# Minibinder design against a YbgC/FadM family thioesterase

The target is a YbgC/FadM family acyl-CoA thioesterase from Hyphomicrobiales.

Target sequence: MPRQTTKLSNRLIENGHEMEVRVYYEDTDFSGVVYHSNYLKYMERSRTEWLRHLEIFHTDLEKDDSAFAIHRMSLKFGPPAKIDDLLTVRTVLQKLTGARSFLRQEVWRKEGDGSETLLCGADVEVAFINHGGGAKRFPDDLRAKLGG

Starting minibinder, 90 residues: DDDDEEEEEEEDVDIDIYEKDGELRIHVTAFKYKIKSYKNKDNGEVYQFGPYKSYEVNIILPLTKDSKKIAKKLIEEEIEYLKEELEKEQ

Predicted complex (target, then binder):
């Protein structure tokens, strides 16, 4: 298959979201290998884009004394991402409680033969909080948007 | 300063590095305290509250001959990242 397009996907999927990221030199060390901290940035952007697709905006939450915060994250790194790789960040809702969401986030590289290689997997626990840091229950409309 | 008994903020980072199942594992816990002091006028007792935030990151690397060098650099980067994440929430 010829590589012809650079249009990057950004879309809802069943119980989640996925988006494509091109690796640029700004993300890498001298050898073209992605700094590990950038995987967390890709994952955060993906969570934000997912919320935006659901019409949930950080700035609106701020007005209501609300925010999402990472409470816990477990990451497992595999082979490194490199310059010019096309990555897919895939986020799936695992579980939703009254005040927590539990996500699986994965970063995949699309290979030339059409296969995908898992580069990083993460289990992410996101808390819904007030600005003082205290737990806050999801309002019913917000919970419905998230998949509850 | 002695004229205000305002909140004290403290940060703490615990790092554990170990090998398991042919992998190098790094467990980082970062947490932030806000300690407010309240004195009950009736009995003179002082009450304090914290911590209010904690973050936990577990990192698993393939075990290679360069794993310690990679882990050291990664820990330095991830500690800075965790501190930034603690600062995002107001």
């Amino acid at each position: 298959m010829p590589r012809q397009t650079t249009k990057l996907s950004n879309r809802l999927i069943e119980n989640g979201h996925e988006m494509e990221v091109r690796v640029y030199y700004e993300d890498t060390d001298f050898s073209g290998v992605v700094y590990h901290s950038n995987y967390l940035k890709y994952m955060e952007r993906s969570r934000t884009e997912w919320l935006r697709h659901l019409e949930i905006f950080h700035t609106d939450l701020e007005k209501d004394d609300s925010a999402f915060a990472i409470h816990r994250m477990s990451l497992k790194f595999g082979p490194p991402a490199k310059i010019d790789d096309l990555l897919t960040v895939r986020t799936v809702l695992q579980k939703l409680t009254g005040a927590r969401s539990f996500l699986r986030q994965e970063v995949w590289r699309k290979e030339g033969d059409g296969s995908e290689t898992l580069l990083c997997g993460a289990d992410v626990e996101v808390a819904f909080i007030n600005h003082g840091g205290g737990a806050k229950r999801f309002p019913d409309d917000l919970r419905a948007k998230l998949g509850g | 300063d002695d004229d205000d008994e305002e909140e004290e903020e403290e940060e703490d980072v615990d790092i554990d590095i170990y090998e398991k199942d042919g992998e190098l594992r790094i467990h980082v816990t970062a947490f932030k305290y806000k300690i407010k002091s309240y004195k009950n006028k009736d009995n003179g007792e002082v009450y304090q509250f914290g911590p209010y935030k904690s973050y936990e990151v577990n990192i698993i690397l393939p075990l290679t001959k360069d794993s310690k060098k990679i882990a050291k650099k990664l820990i330095e980067e991830e500690i800075e990242y965790l501190k930034e994440e603690l600062e995002k929430e107001q």

The target site comprised a strand (F68 to F77), a helical face (H36 to R47) and the stretch from I129 to G134. All structures and binding outcomes here were computed, not measured. The starting design, which had no reliable modelled pose, served as the first parent sequence.

## The binder's third strand and helix

The first mutant combined K53->H, V57->I and L74->I, and predicted binding was much stronger. A defined pose emerged, with binder I57 against target L75, I74 against target H36, and H53 grazing target A69 and I70. No single mutation could be credited, and all three entered the parent sequence.

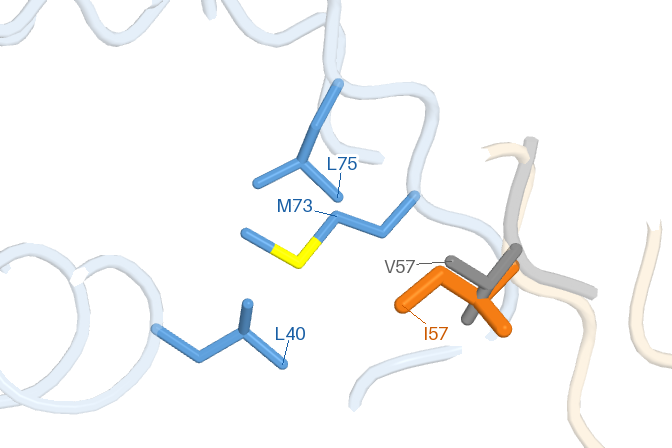
V57->I near target L40, M73 and L75, with the old side chain gray, the new one orange and target residues blue. These views use one predicted model apiece and draw its polar contacts as dashes; the description keeps to bonds found in a majority of the models.

With I60->M, I74->V and Q90->E, the modelled interaction got weaker. Binder M60 kept its backbone hydrogen bonds to target L75 and F77, and V74 still met target H36. E90, however, lost the glutamine's contacts with target E44, R47 and F68, perhaps because its negative charge was repelled by E44.

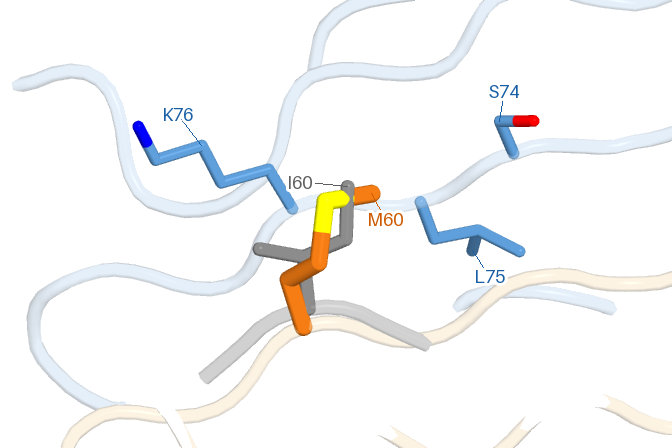
I60->M beside target S74, L75 and K76.

E23->H, L82->H and L86->F together were predicted to diminish binding. Binder H23 gave up a salt bridge to target K76. The two leucines had rested on target L40 and nearby residues, but in a shifted pose neither replacement made lasting contact, suggesting a poorer fit to that hydrophobic patch.

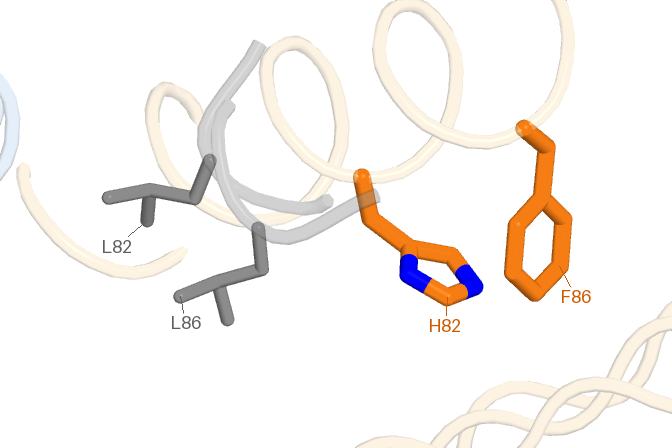
L86->F and L82->H, with the old binder overlaid on the new pose and no target residue near enough to draw.

Y55->A came out ahead in the prediction. The binder's tyrosine had only brushed target I70 and H71, whereas alanine packed against H71, and binder K88 gained a salt bridge to target E44. Removing the bulky ring probably let the strand settle more closely. A55 joined the parent sequence.

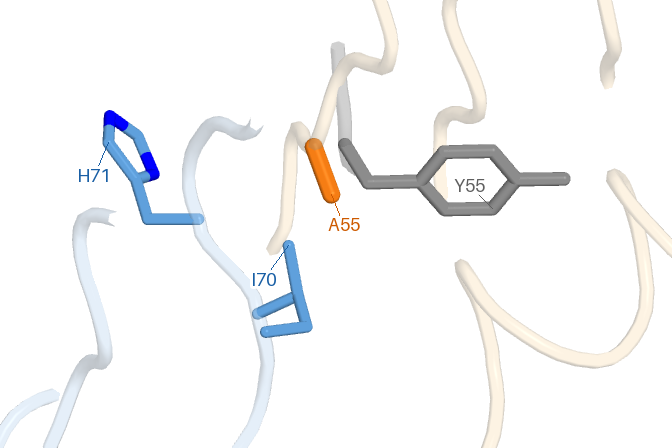
Y55->A next to target I70 and H71.

## The binder helix and its surroundings

For I74->Q, E77->V and E85->Q, predicted binding was far weaker. Binder Q74 traded packing on target H36 for hydrogen bonds to H36 and D29, and both it and V77 leaned on target Y35. Binder Q85 no longer reached target L40, and K73 lost its salt bridge to target D29. The new contacts apparently did not offset the losses.

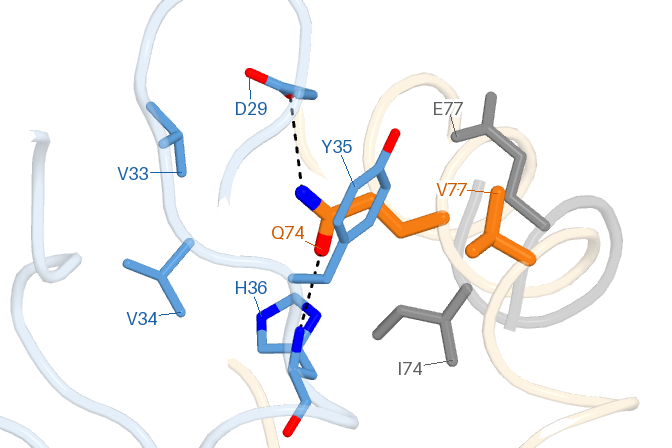
I74->Q and E77->V with target D29, V33, V34, Y35 and H36.

The mutant carrying P62->L, I74->T and E78->L fell far behind in the prediction. Binder E78 had hydrogen-bonded to the backbone of target H36 and S37 and to the S37 side chain. Leucine cannot do this, and it lay against target L40 instead. Binder T74 added a hydrogen bond to target H36, while L62 made no lasting contact.

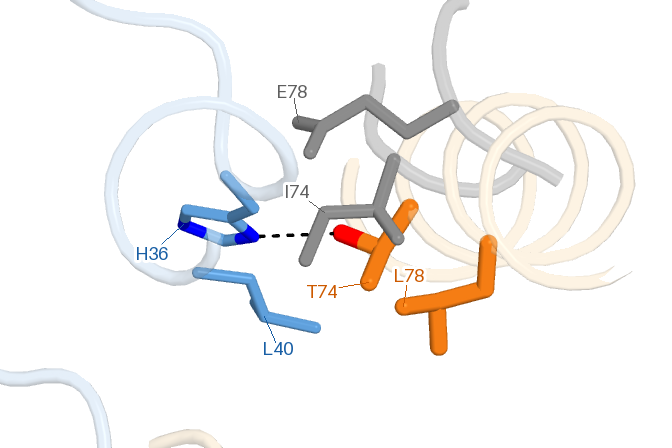
E78->L and I74->T near target H36 and L40, with the old binder overlaid on the new pose.

Y52->Q, L61->G and E77->D made the modelled interaction much weaker, leaving no reliable pose. Of the original binder residues, only L61 had packed firmly, against target F77. Glycine removes that side chain and tends to destabilize strands, which may have contributed.

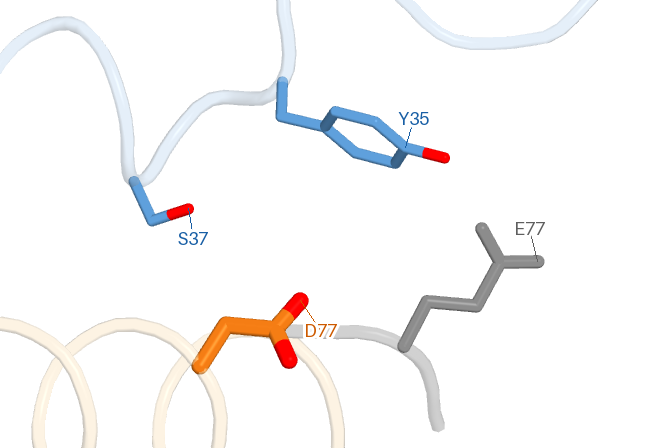
E77->D near target Y35 and S37, with the mutant overlaid on the earlier pose.

K34->Y, Y52->R and E78->K were predicted to diminish binding sharply, and again no pose could be trusted. Binder K34 and Y52 had made little or no target contact. Lysine at 78 could not accept the hydrogen bonds that glutamate had received from target H36 and S37, though its share of the loss was not isolated.

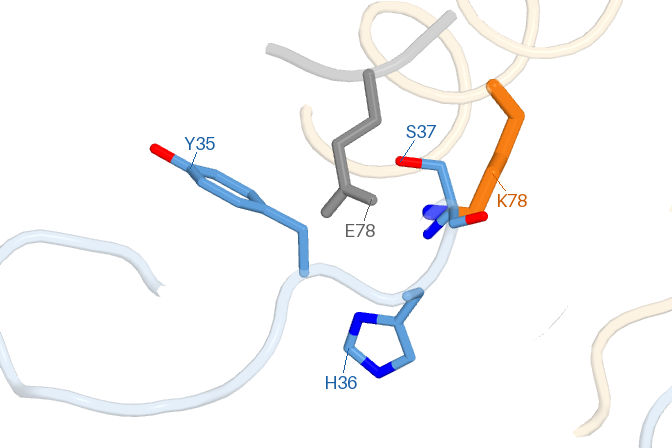
E78->K near target Y35, H36 and S37, with the mutant overlaid on the earlier pose.

## The binder's tail and strand edge

With E89->M alone, predicted binding was weaker. The binder's glutamate had touched target A67, whereas methionine reached target I129 and G133. Binder Q90 lost its contacts with target E44 and R47, and A55 left target H71, so in this parent sequence the new packing seemed to cost more than it gained.

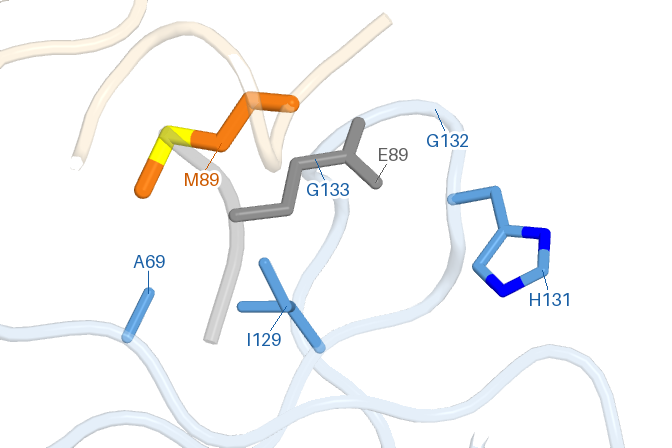
E89->M with target A69, I129, H131, G132 and G133, the old binder overlaid on the new pose.

E56->L, I60->A and E85->H came out far behind in the prediction. Backbone pairing with the target strand survived, but binder L56 could not form glutamate's salt bridge to target R72, and A60 no longer packed on target L75. Binder H85 lay against target L40 and E44, while the K88 salt bridge to target E44 disappeared. The lost charge pairs plausibly mattered.

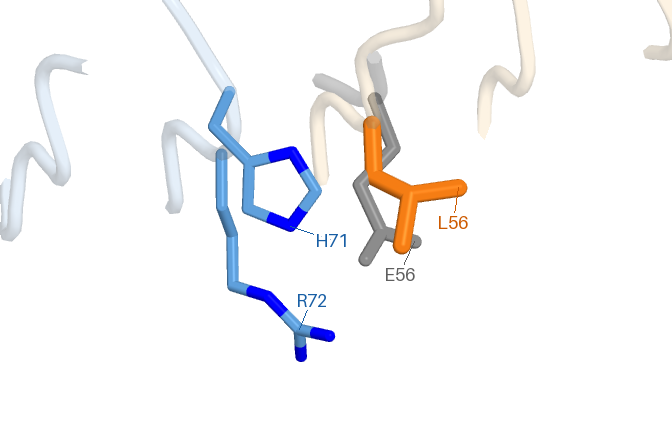
E56->L beside target H71 and R72.

The modelled interaction got much weaker with I60->K, E89->Q and Q90->N. The pose shifted, and binder N90 exchanged glutamine's contacts around target E44, R47 and F68 for backbone bonding to target H131. Binder Q89 moved to target I129, and K60 kept its backbone pairing but lost packing on target L75.

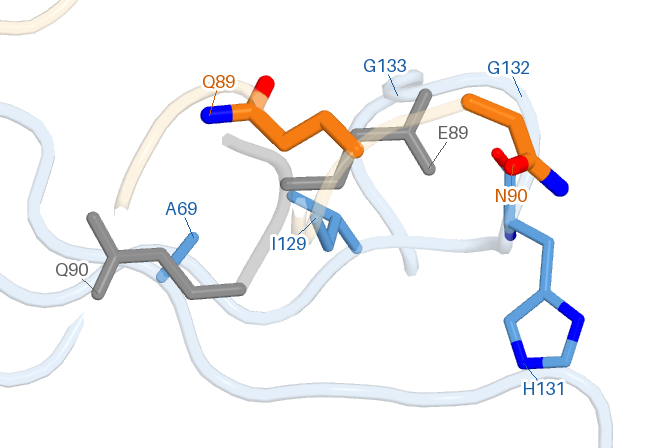
Q90->N and E89->Q with target A69, I129, H131, G132 and G133, the old binder overlaid on the new pose.

Y52->W alone left predicted binding far weaker. Neither residue made lasting target contact, so direct contacts did not explain the result. Binder A55, I60 and K73 each lost packing, hinting at an indirect effect on the binder's shape or placement.

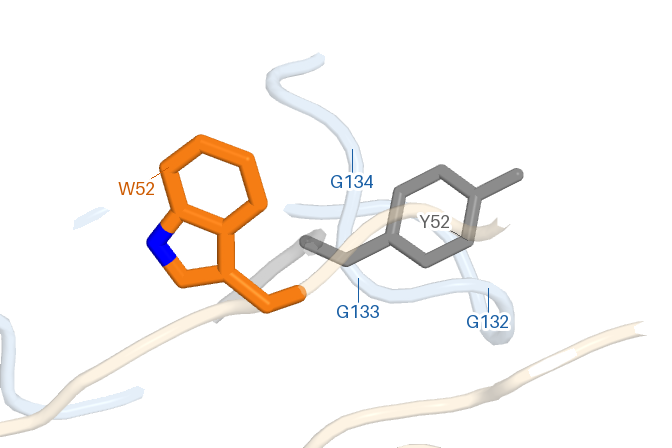
Y52->W near target G132, G133 and G134.

## The helix, tail and strand together

E77->D, E78->S and E89->M were predicted to boost binding. In a shifted pose, binder D77 hydrogen-bonded to target S37, S78 lost contact, and M89 packed on target I129 and G133. Binder H53 gained a hydrogen bond to the target G132 backbone, and Y81 to target R47. Since E89->M alone had fallen behind, the gain apparently needed one or both helix mutations. All three entered the parent sequence.

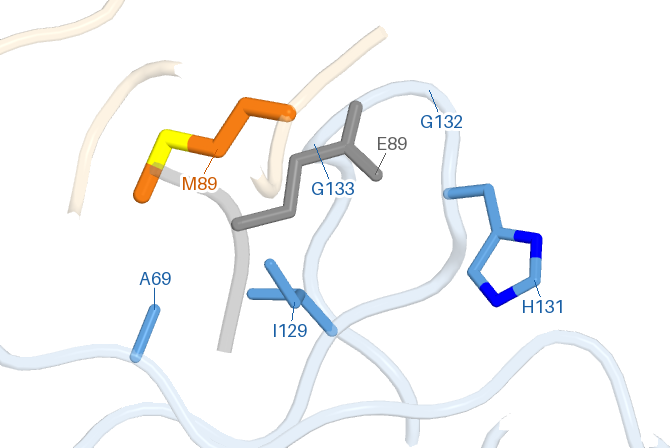
E89->M with target A69, I129, H131, G132 and G133, the old binder overlaid on the new pose.

L24->I, I60->K and E85->Q left predicted binding about the same, and were not kept. Binder position 24 stayed off the interface, and Q85 retained its contacts with target I70. Like isoleucine in this pose, binder K60 paired through its backbone and packed on target K76, suggesting that this side chain now mattered little.

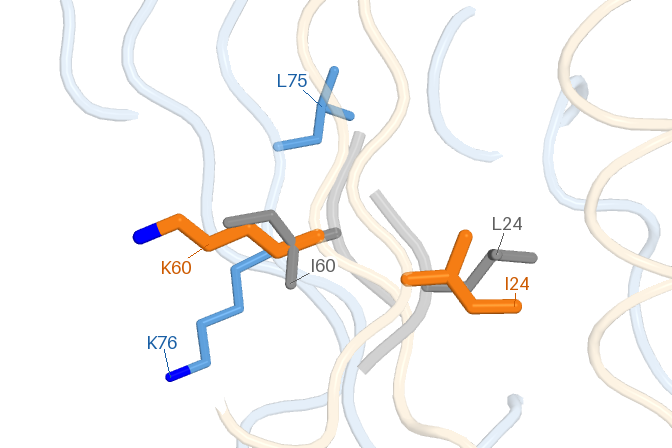
I60->K and L24->I, shown with target L75 and K76.

N58->Y, I59->V and I74->T came out level in the prediction, so the parent sequence stood. Binder Y58 preserved backbone bonds to target M73 and L75, and V59 still packed on target F77. Binder T74 swapped packing on target H36 for a hydrogen bond, an exchange tolerated in this combination.

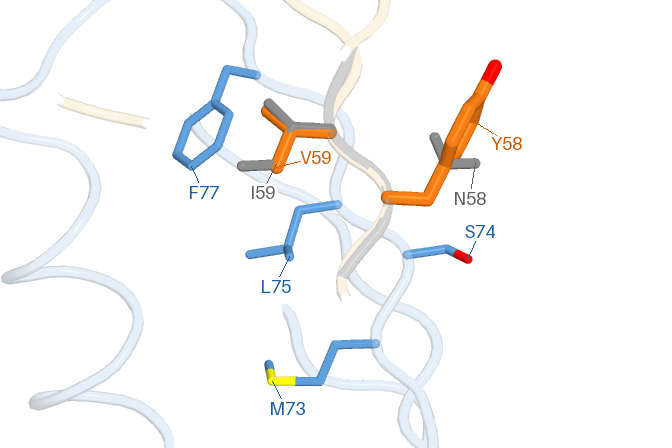
N58->Y and I59->V along target M73, S74, L75 and F77.

With E85->Q alone, the modelled interaction was essentially unchanged, and the mutation was dropped. The binder's glutamine removed a like-charge approach to target E44 and kept the packing and hydrogen bond at target I70. That repulsion had presumably cost little.

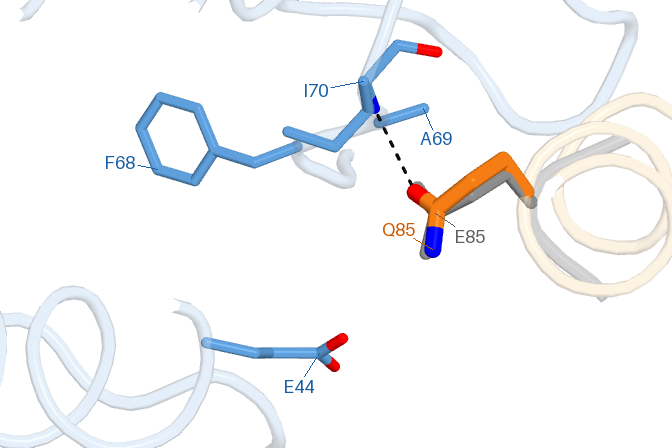
E85->Q with target E44, F68, A69 and I70.

Q90->N made no appreciable difference to predicted binding and was not adopted. Both binder residues bonded to target H131 through the backbone, which probably made side-chain length unimportant in this pose.

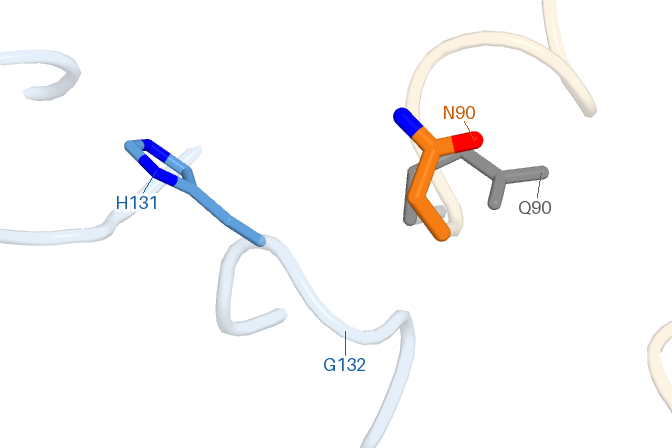
Q90->N beside target H131 and G132.

## The whole interface

The best design carried K53->H, Y55->A, V57->I, L74->I, E77->D, E78->S and E89->M. It had a confidently modelled interface, and its predicted binding was far stronger than the starting design's.

Final sequence: DDDDEEEEEEEDVDIDIYEKDGELRIHVTAFKYKIKSYKNKDNGEVYQFGPYHSAEINIILPLTKDSKKIAKKIIEDSIEYLKEELEKMQ

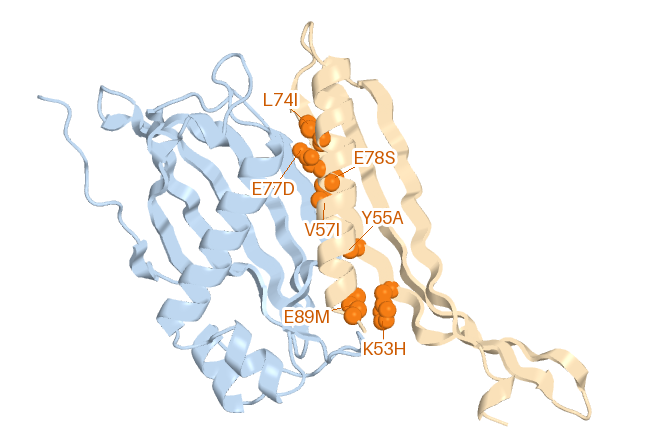
The final complex, with the target pale blue, the binder pale orange and side chains that differ from the start as orange spheres.

The predictions favored a binder strand pairing with target H71 to F77 through the backbones of positions 56, 58 and 60. Around it, they favored small alanine at binder 55, hydrophobic residues at 59 and 61 against target F77, and glutamates at 23 and 56 facing target K76 and R72.

On the binder helix, the favored design placed I74 against target H36, a hydrogen-bond acceptor (D77, with small S78 beside it) at target S37, and aromatic Y81 across target L40, I70 and M73. Hydrophobic M89 suited target I129 and G133 only alongside the mutations at 77 and 78.

In the final pose, binder positions 58, 60, 74, 85 and 90 tolerated the substitutions tried. The clearest change to avoid was tryptophan at binder 52, and every mutant that replaced Y52 fell far behind in the prediction. Removing the salt-bridging glutamates, replacing L82 and L86, or placing glycine at 61 also accompanied weaker predicted binding, though only in combined mutants.